User: Which surface does this minibinder cover on its target, a Fur family transcriptional regulator from a Clostridiales bacterium?

Target sequence, possibly one domain of the protein: MASYDSIQKKALIDYMRRHDERPLTIDEIVTGLTAEAQTGNYIAPGKSTVYRLMTKLVEGGSVKRFVRGNSRQFLYQITDGDKCHLHFHLKCDVCGRLYHMDEEISRSIAEIIGQKNGFTIDRDETTFYGRCRACKKSDVNV

Starting binder: GLFEDLRRSAEEALRRTLDGEFNDDEMSVWMWDQMKRLERRYGVDFPDDLMDDLYDALFNLAADKGLSREQKRARLRAFIRRAEREYDRRQ

Predicted complex (target, then binder):
């Protein structure tokens, strides 16, 4: 099972997860991967490989692509789907809709539980069940 | 056919990049879109190694400073012919 492509793809995804604080250009990503490879004594994917893999990741929904407003240069960032560990989920018992809890609120809740209970919550595996505002309003109309 | 259409798309991607109409991002996205259109039209999936080698060929030729445009086109055409033979062999 020749997984050279999957090894490079994993390295690319892992790099983007570590540097998810802002969208990045392909040049920034290639430069960063090359620098890490020099300290780790491995072969970084070249520019053409990063472009191809990135385009495939965008098509597959793992990465979001957008354009800088005053430039033709494209930017890339891990999508919310690959960042779902940053958000708790809220599910309405009535309409069935799934919402993402605000990231700052999610972080605060996880931190408080960690501090007070010594317990690390898996955010991407945790869903709060209840009723959304629309469904609660229909109940209140008594 | 499939590889004749692929050759035309790849040659156009290279030409527009050499003319400054595309930067590397635009070439990459445009070529991907063309390949996906061909896959839908012909009901096939291009193998990953074919796509990787095509991207290597396009990016290397677009960046090359020693070859003439005609030499670059000839190299790309030769690549497409080799890719077609390998694709047909696997069928």
């Amino acid at each position: 099972m020749a997984s050279y492509d999957s090894i490079q793809k994993k390295a690319l995804i892992d790099y983007m997860r570590r540097h998810d604080e802002r969208p990045l250009t392909i040049d920034e990503i290639v430069t960063g991967l090359t620098a890490e490879a020099q300290t780790g004594n491995y072969i970084a994917p070249g520019k053409s490989t990063v472009y191809r893999l990135m385009t495939k990741l965008v098509e597959g929904g793992s990465v979001k692509r957008f354009v800088r407003g005053n430039s033709r240069q494209f930017l890339y960032q891990i999508t919310d789907g690959d960042k779902c560990h940053l958000h708790f989920h809220l599910k309405c018992d009535v309409c069935g809709r799934l919402y993402h809890m605000d990231e700052e609120i999610s972080r605060s809740i996880a931190e408080i539980i960690g501090q007070k209970n010594g317990f690390t919550i898996d955010r991407d595996e945790t869903t709060f069940y209840g009723r959304c505002r629309a469904c609660k309003k229909s109940d209140v109309n008594v | 056919g499939l590889f004749e259409d692929l050759r035309r798309s790849a040659e156009e991607a290279l030409r527009r990049t050499l003319d400054g109409e595309f930067n590397d991002d635009e070439m990459s996205v445009w070529m991907w879109d063309q390949m996906k259109r061909l896959e839908r039209r012909y009901g096939v999936d291009f193998p990953d190694d074919l796509m990787d080698d095509l991207y290597d060929a396009l990016f290397n030729l677009a960046a090359d400073k020693g070859l003439s445009r005609e030499q670059k086109r000839a190299r790309l055409r030769a690549f497409i012919r080799r890719a077609e033979r390998e694709y047909d062999r696997r069928q």

Expert: It covers a helical face running from the target's Lys47 to Glu59, along with neighbouring strands bearing Arg65, Arg72 and Phe74. The binder meets this largely basic and aromatic surface with its second and third helices and a loop. All structures and outcomes here are computed predictions, not measurements.

User: What does Asp48Ser do, in the binder's third helix?

Expert: It is predicted to be damaging. Asp48 forms a salt bridge with the target's Lys56 but lies near the like charge of its Asp5. Serine removes both interactions and makes no lasting contact, probably because it is too short. Binder Ser28 also loses its hydrogen bond to target Thr55, and binder Trp32 its packing against Glu59. The starting design remains the current lead.

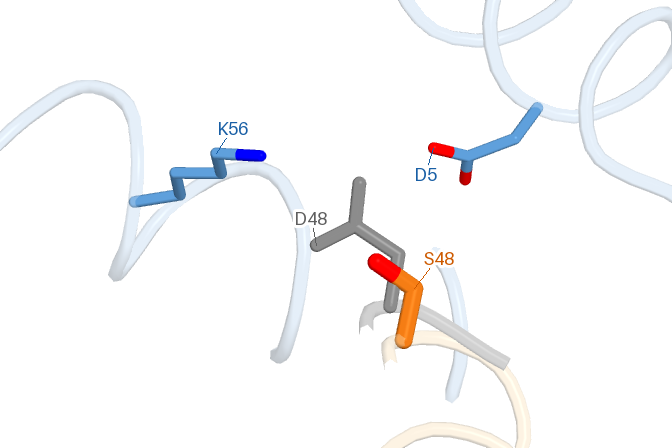
Asp48Ser near target Asp5 and Lys56, with the old side chain gray, the new one orange and target residues blue. Throughout, dashed lines are the polar contacts of just the one model drawn; the discussion ignores those that don't recur across predictions.

User: And Phe59Tyr, further along that helix?

Expert: This change is predicted to be severely damaging. Phe59 rests against the target's Ser48 and Tyr51, whereas the tyrosine design cannot be placed reliably on the target. The added hydroxyl may lack room or a polar partner.

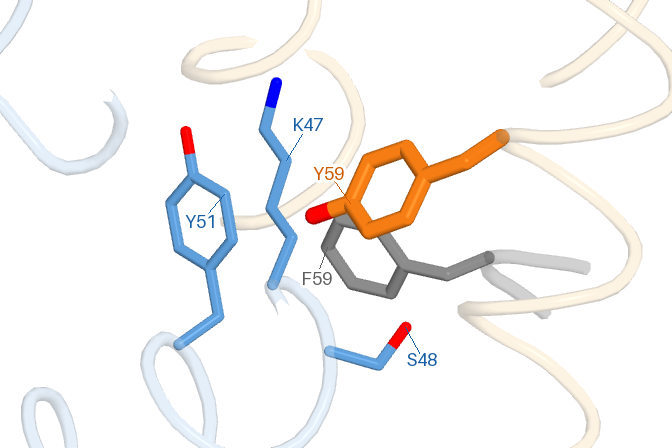
Phe59Tyr beside target Lys47, Ser48 and Tyr51.

User: What about Asn23Ser in the loop?

Expert: It is predicted to be tolerated, with no real gain, so it is not kept. Like asparagine, serine hydrogen bonds to the backbone of target Arg72. It also nestles against that residue, and the backbone of binder Gly20 gains a bond to it. Either small polar side chain seems adequate.

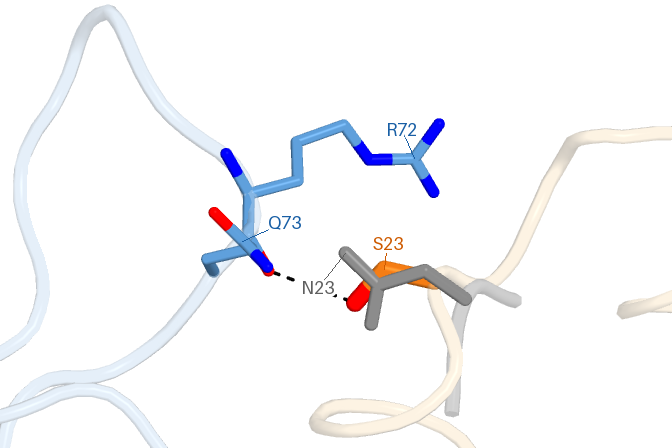
Asn23Ser beside target Arg72 and Gln73.

User: How does Val29Leu fare in the second helix?

Expert: Leucine is predicted to be advantageous, and this design becomes the current lead. Valine touches the target's Arg65 and Phe74, while leucine here touches only Phe74. Binder Trp32 and Asp48 both gain contact with target Arg52, Asp48 through a salt bridge. Meanwhile, binder Asp24 loses its packing with Tyr51, and Asp25 and Ser28 lose hydrogen bonds to Tyr76 and Thr55. The larger hydrophobic side chain may seat the helix a little differently, to net benefit.

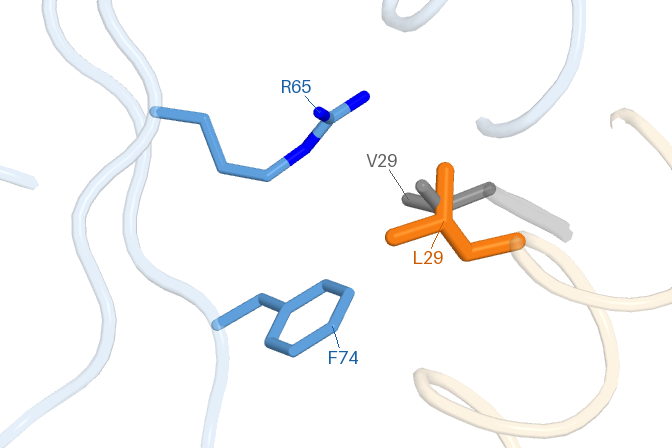
Val29Leu beside target Arg65 and Phe74.

User: What happens with Asp25Glu, in the same helix?

Expert: The change is predicted to be highly damaging. Asp25 lies against the target's Tyr51 and Phe74, hydrogen bonding to the tyrosine and to the phenylalanine's backbone. With glutamate, no dependable binding arrangement emerges. The charge is unchanged, so the extra length is the likely problem.

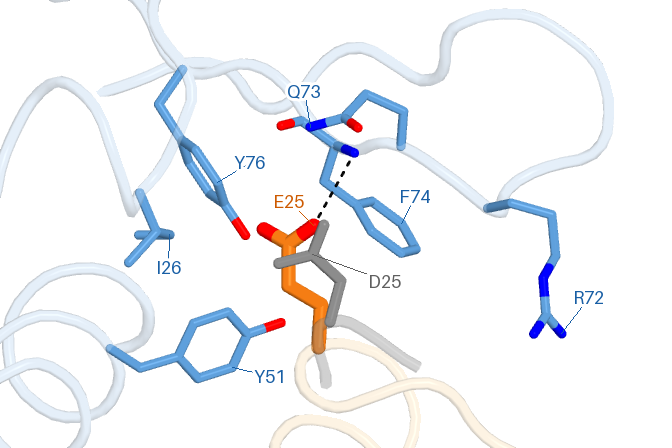
Asp25Glu among target residues including Tyr51, Phe74 and Tyr76.

User: And Asp56Ser, in the third helix?

Expert: Serine is predicted to be tolerated, leaving the current lead in place. It preserves aspartate's backbone and side-chain hydrogen bonds to target Ser48, although binder Phe59 loses touch with that residue. The negative charge appears dispensable here.

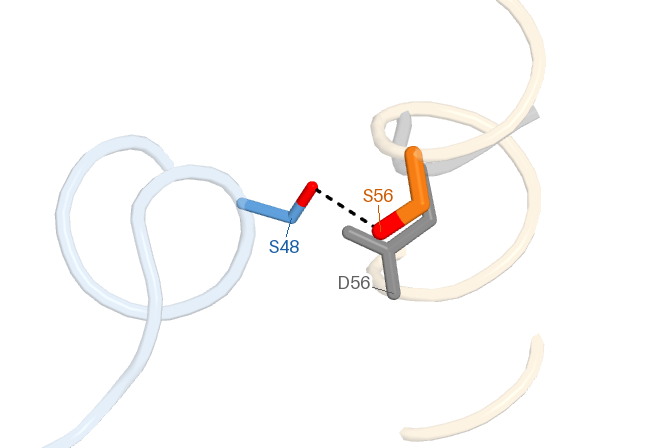
Asp56Ser beside target Ser48.

User: What about Asp56Asn?

Expert: That is predicted to be severely damaging. Asparagine only grazes target Ser48, and the hydrogen bonds disappear. Since neutral serine is accepted, loss of charge alone cannot explain this. The amide may fit the local bonding geometry poorly.

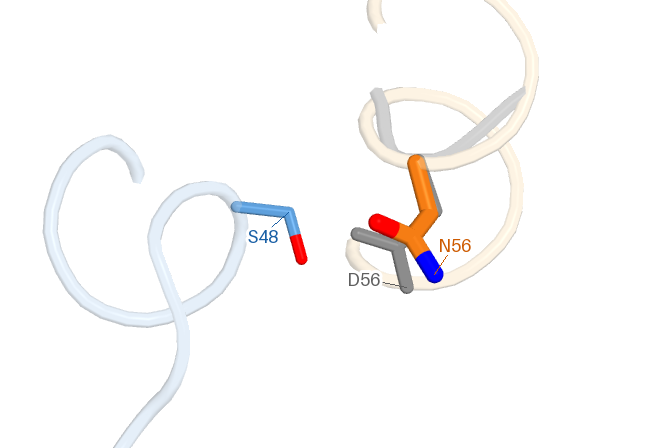
Asp56Asn beside target Ser48.

User: How does Asn23Tyr do in the loop?

Expert: Tyrosine is predicted to be very damaging. Asn23 bonds to the backbone of target Arg72, but the new design has no trustworthy placement. A site that accepts asparagine and serine may be too cramped for a ring.

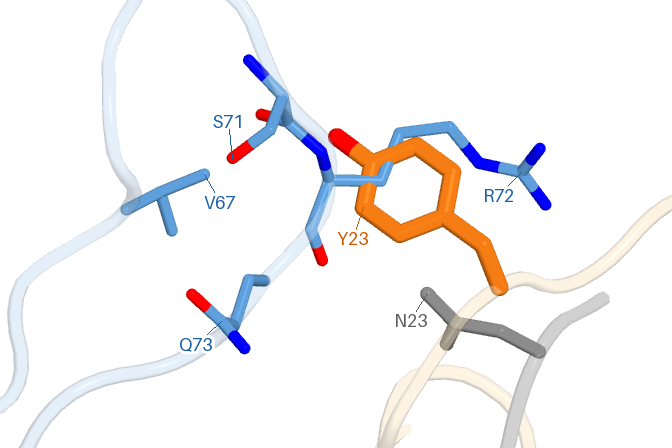
Asn23Tyr overlaid on the earlier design's pose, near target Val67, Ser71, Arg72 and Gln73.

User: And Glu26Asp, in the second helix?

Expert: Shortening this side chain is predicted to be strongly damaging. Glutamate both lies along target Arg72 and forms a salt bridge with it, whereas aspartate keeps only the bridge. The extra methylene probably supplies useful packing and reach that charge alone cannot replace.

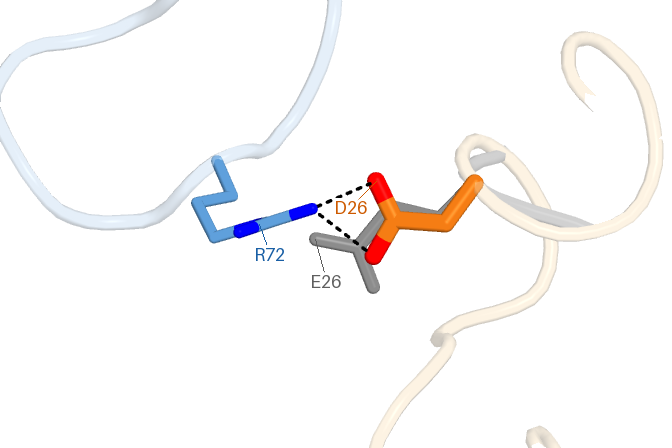
Glu26Asp beside target Arg72.

User: What does Asp48Asn do?

Expert: It is predicted to be advantageous, and joins Leu29 in the current lead. Aspartate's salt bridges with target Arg52 and Lys56 go, as does its like-charge encounter with target Asp5. Asparagine still leans against Arg52 and hydrogen bonds to it, while binder Glu26 gains contact with Phe74. Serine also removes the charge, yet fares worse in the starting design, so the benefit plausibly comes from easing repulsion while staying in touch with the target.

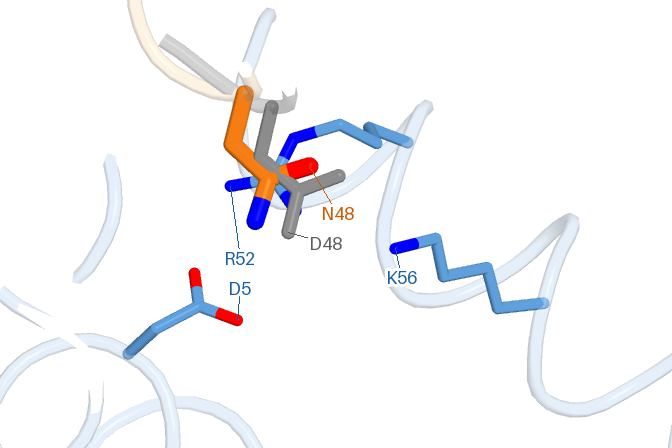
Asp48Asn among target Asp5, Arg52 and Lys56.

User: What about Trp30Phe, in the second helix?

Expert: The smaller ring is predicted to be tolerated, but offers no gain and is not adopted. Neither residue makes lasting contact with the target, which likely explains the indifference. Binder Glu21 loses its backbone bond to target Arg72 at no evident cost.

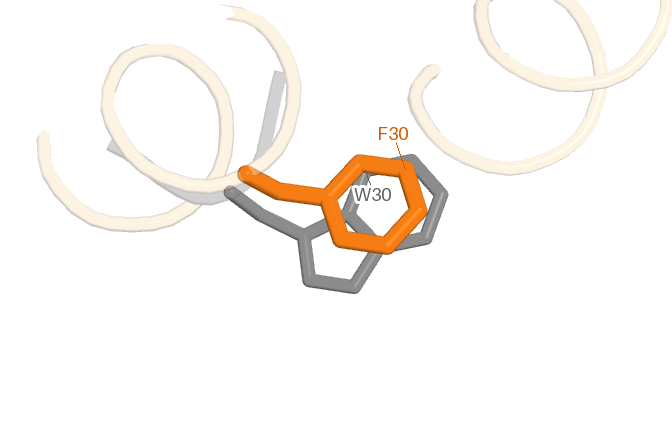
Trp30Phe, with no target residue near enough to be drawn.

User: How does Asp25Glu fare now that Asn48 is present?

Expert: Again it is predicted to be severely damaging. This time glutamate can be placed against target Tyr51 and Phe74, but it lacks aspartate's hydrogen bonds to both. That supports the idea that the longer chain puts the carboxylate out of position.

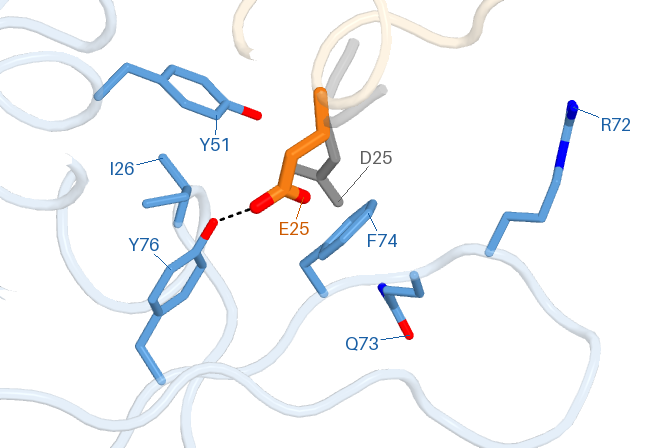
Asp25Glu among target residues including Tyr51, Arg72 and Phe74.

User: And Asp52Asn, in the third helix?

Expert: This substitution is predicted to be highly damaging. Asp52 fits against the target's Ser48, Thr49 and Arg52, with a hydrogen bond to Thr49 and a salt bridge to Arg52. Asparagine retains only the Thr49 bond. Binder Asn48 gains a bond to Lys56, but binder Glu26 and Trp32 lose contact with Phe74 and Arg52, respectively. Because the two side chains are similar in size, the charge is probably what matters.

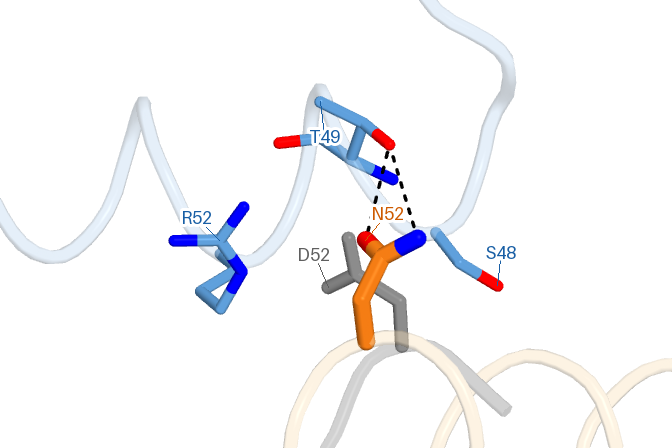
Asp52Asn beside target Ser48, Thr49 and Arg52.

User: What happens with Asp24Glu, early in the second helix?

Expert: It is predicted to be tolerated, and the current lead stands. Both acids form a salt bridge with target Lys47, though binder Glu21 loses its backbone bond to Arg72. Lysine's flexibility may accommodate either length.

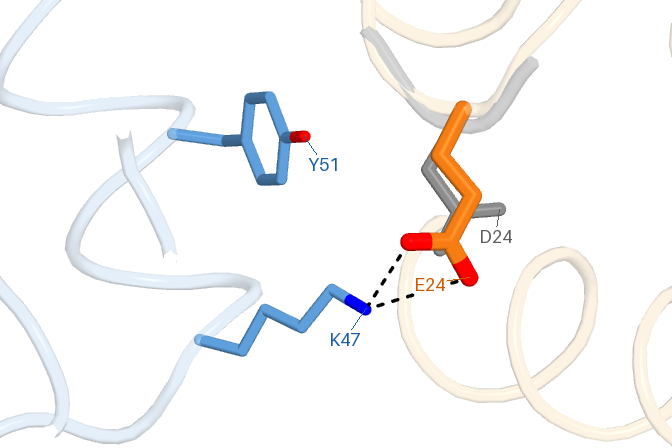
Asp24Glu near target Lys47 and Tyr51.

User: And Ser28Ala, a turn further on?

Expert: Alanine is predicted to be advantageous, and is carried into the current lead alongside Leu29 and Asn48. Both residues sit against target Tyr51, and binder Phe59 loses contact with Ser48, so the contacts do not explain the gain. Serine's bond to Thr55 is already absent by this stage, and alanine may simply suit a helix and an aromatic neighbour better.

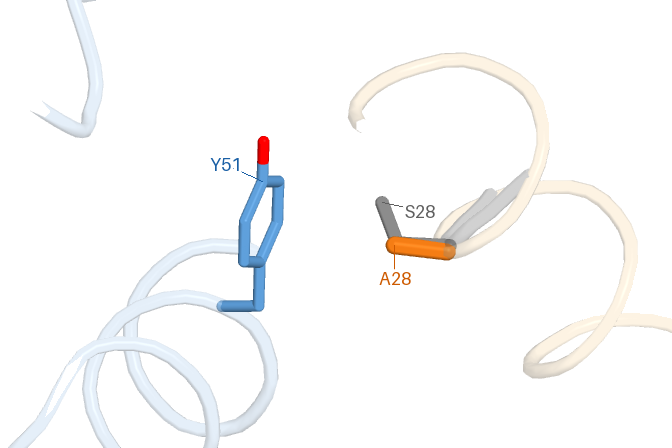
Ser28Ala beside target Tyr51.

User: What does Asp52Gly do?

Expert: Glycine is predicted to be severely damaging, and the design finds no reliable position on the target. It removes the side chain that engages target Ser48, Thr49 and Arg52, and may also loosen the helix.

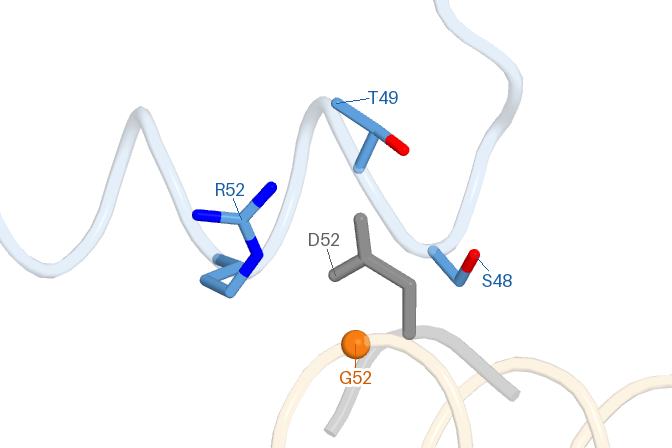
Asp52Gly beside target Ser48, Thr49 and Arg52.

User: How does Asn23Tyr fare in this newer background?

Expert: Once more it is predicted to be very damaging. In place of asparagine's bond to the backbone of target Arg72, there is no credible docked arrangement. Crowding remains a plausible cause.

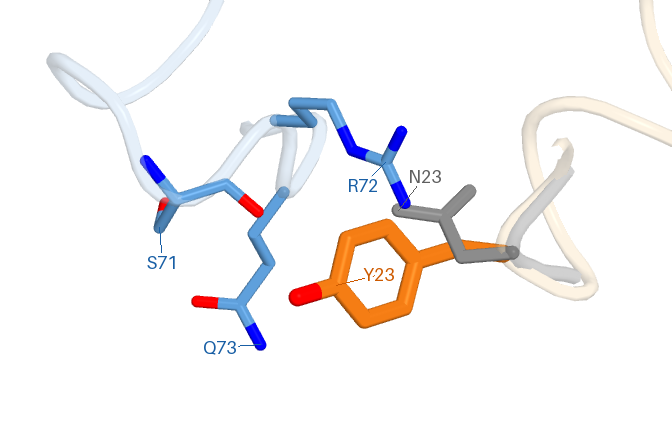
Asn23Tyr overlaid on the earlier design's pose, near target Ser71, Arg72 and Gln73.

User: What about Asp52Phe?

Expert: It is predicted to be severely damaging, with no convincing placement. The bulky ring can supply neither the hydrogen bond to target Thr49 nor the salt bridge to Arg52. Asparagine, glycine and phenylalanine all lack the carboxylate, which points to that group as the requirement.

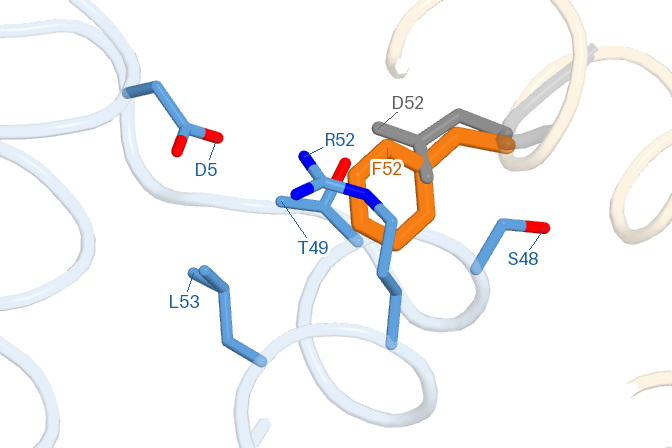
Asp52Phe overlaid on the earlier design's pose, near target residues including Ser48, Thr49 and Arg52.

User: Which design comes out best overall?

Expert: The one carrying Ser28Ala + Val29Leu + Asp48Asn. It is predicted to be far better than the start, and its interface is modelled with confidence.

Its sequence is: GLFEDLRRSAEEALRRTLDGEFNDDEMALWMWDQMKRLERRYGVDFPNDLMDDLYDALFNLAADKGLSREQKRARLRAFIRRAEREYDRRQ

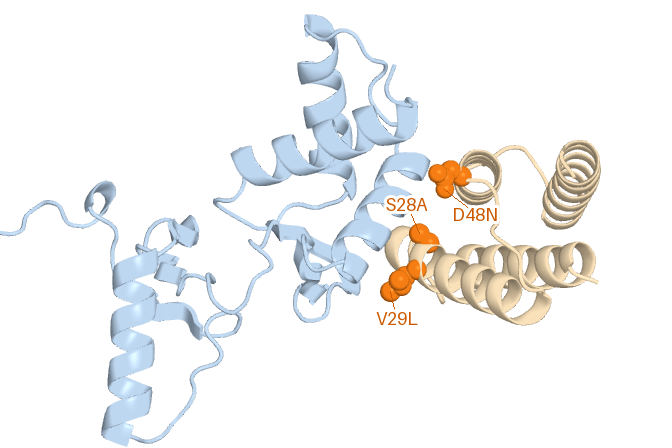
The whole final complex, with the target pale blue, the binder pale orange and side chains that differ from the start as orange spheres.

User: So what does this target want from a binder?

Expert: The predictions favor precisely sized acids at key binder positions: Asp25 bonding to target Tyr51 and the Phe74 backbone, Glu26 lying along Arg72, and Asp52 engaging Thr49 and Arg52. Binder position 24, opposite Lys47, accepts either acid.

Around the target's aromatics, they favor nonpolar binder residues: Ala28 and Phe59 against Tyr51, and Leu29 against Phe74 and, in the final model, Arg65. Binder Trp32 spans target Arg52, Thr55, Lys56 and Glu59, though no change tests it.

Among the binder's other polar positions, they favor asparagine at 48, near the target's acidic Asp5; asparagine or serine at 23; and aspartate or serine at 56. They argue against a bulky ring at 23, serine at 48, asparagine at 56, tyrosine at 59, swapping acid lengths at 25 or 26, and removing the charge at 52.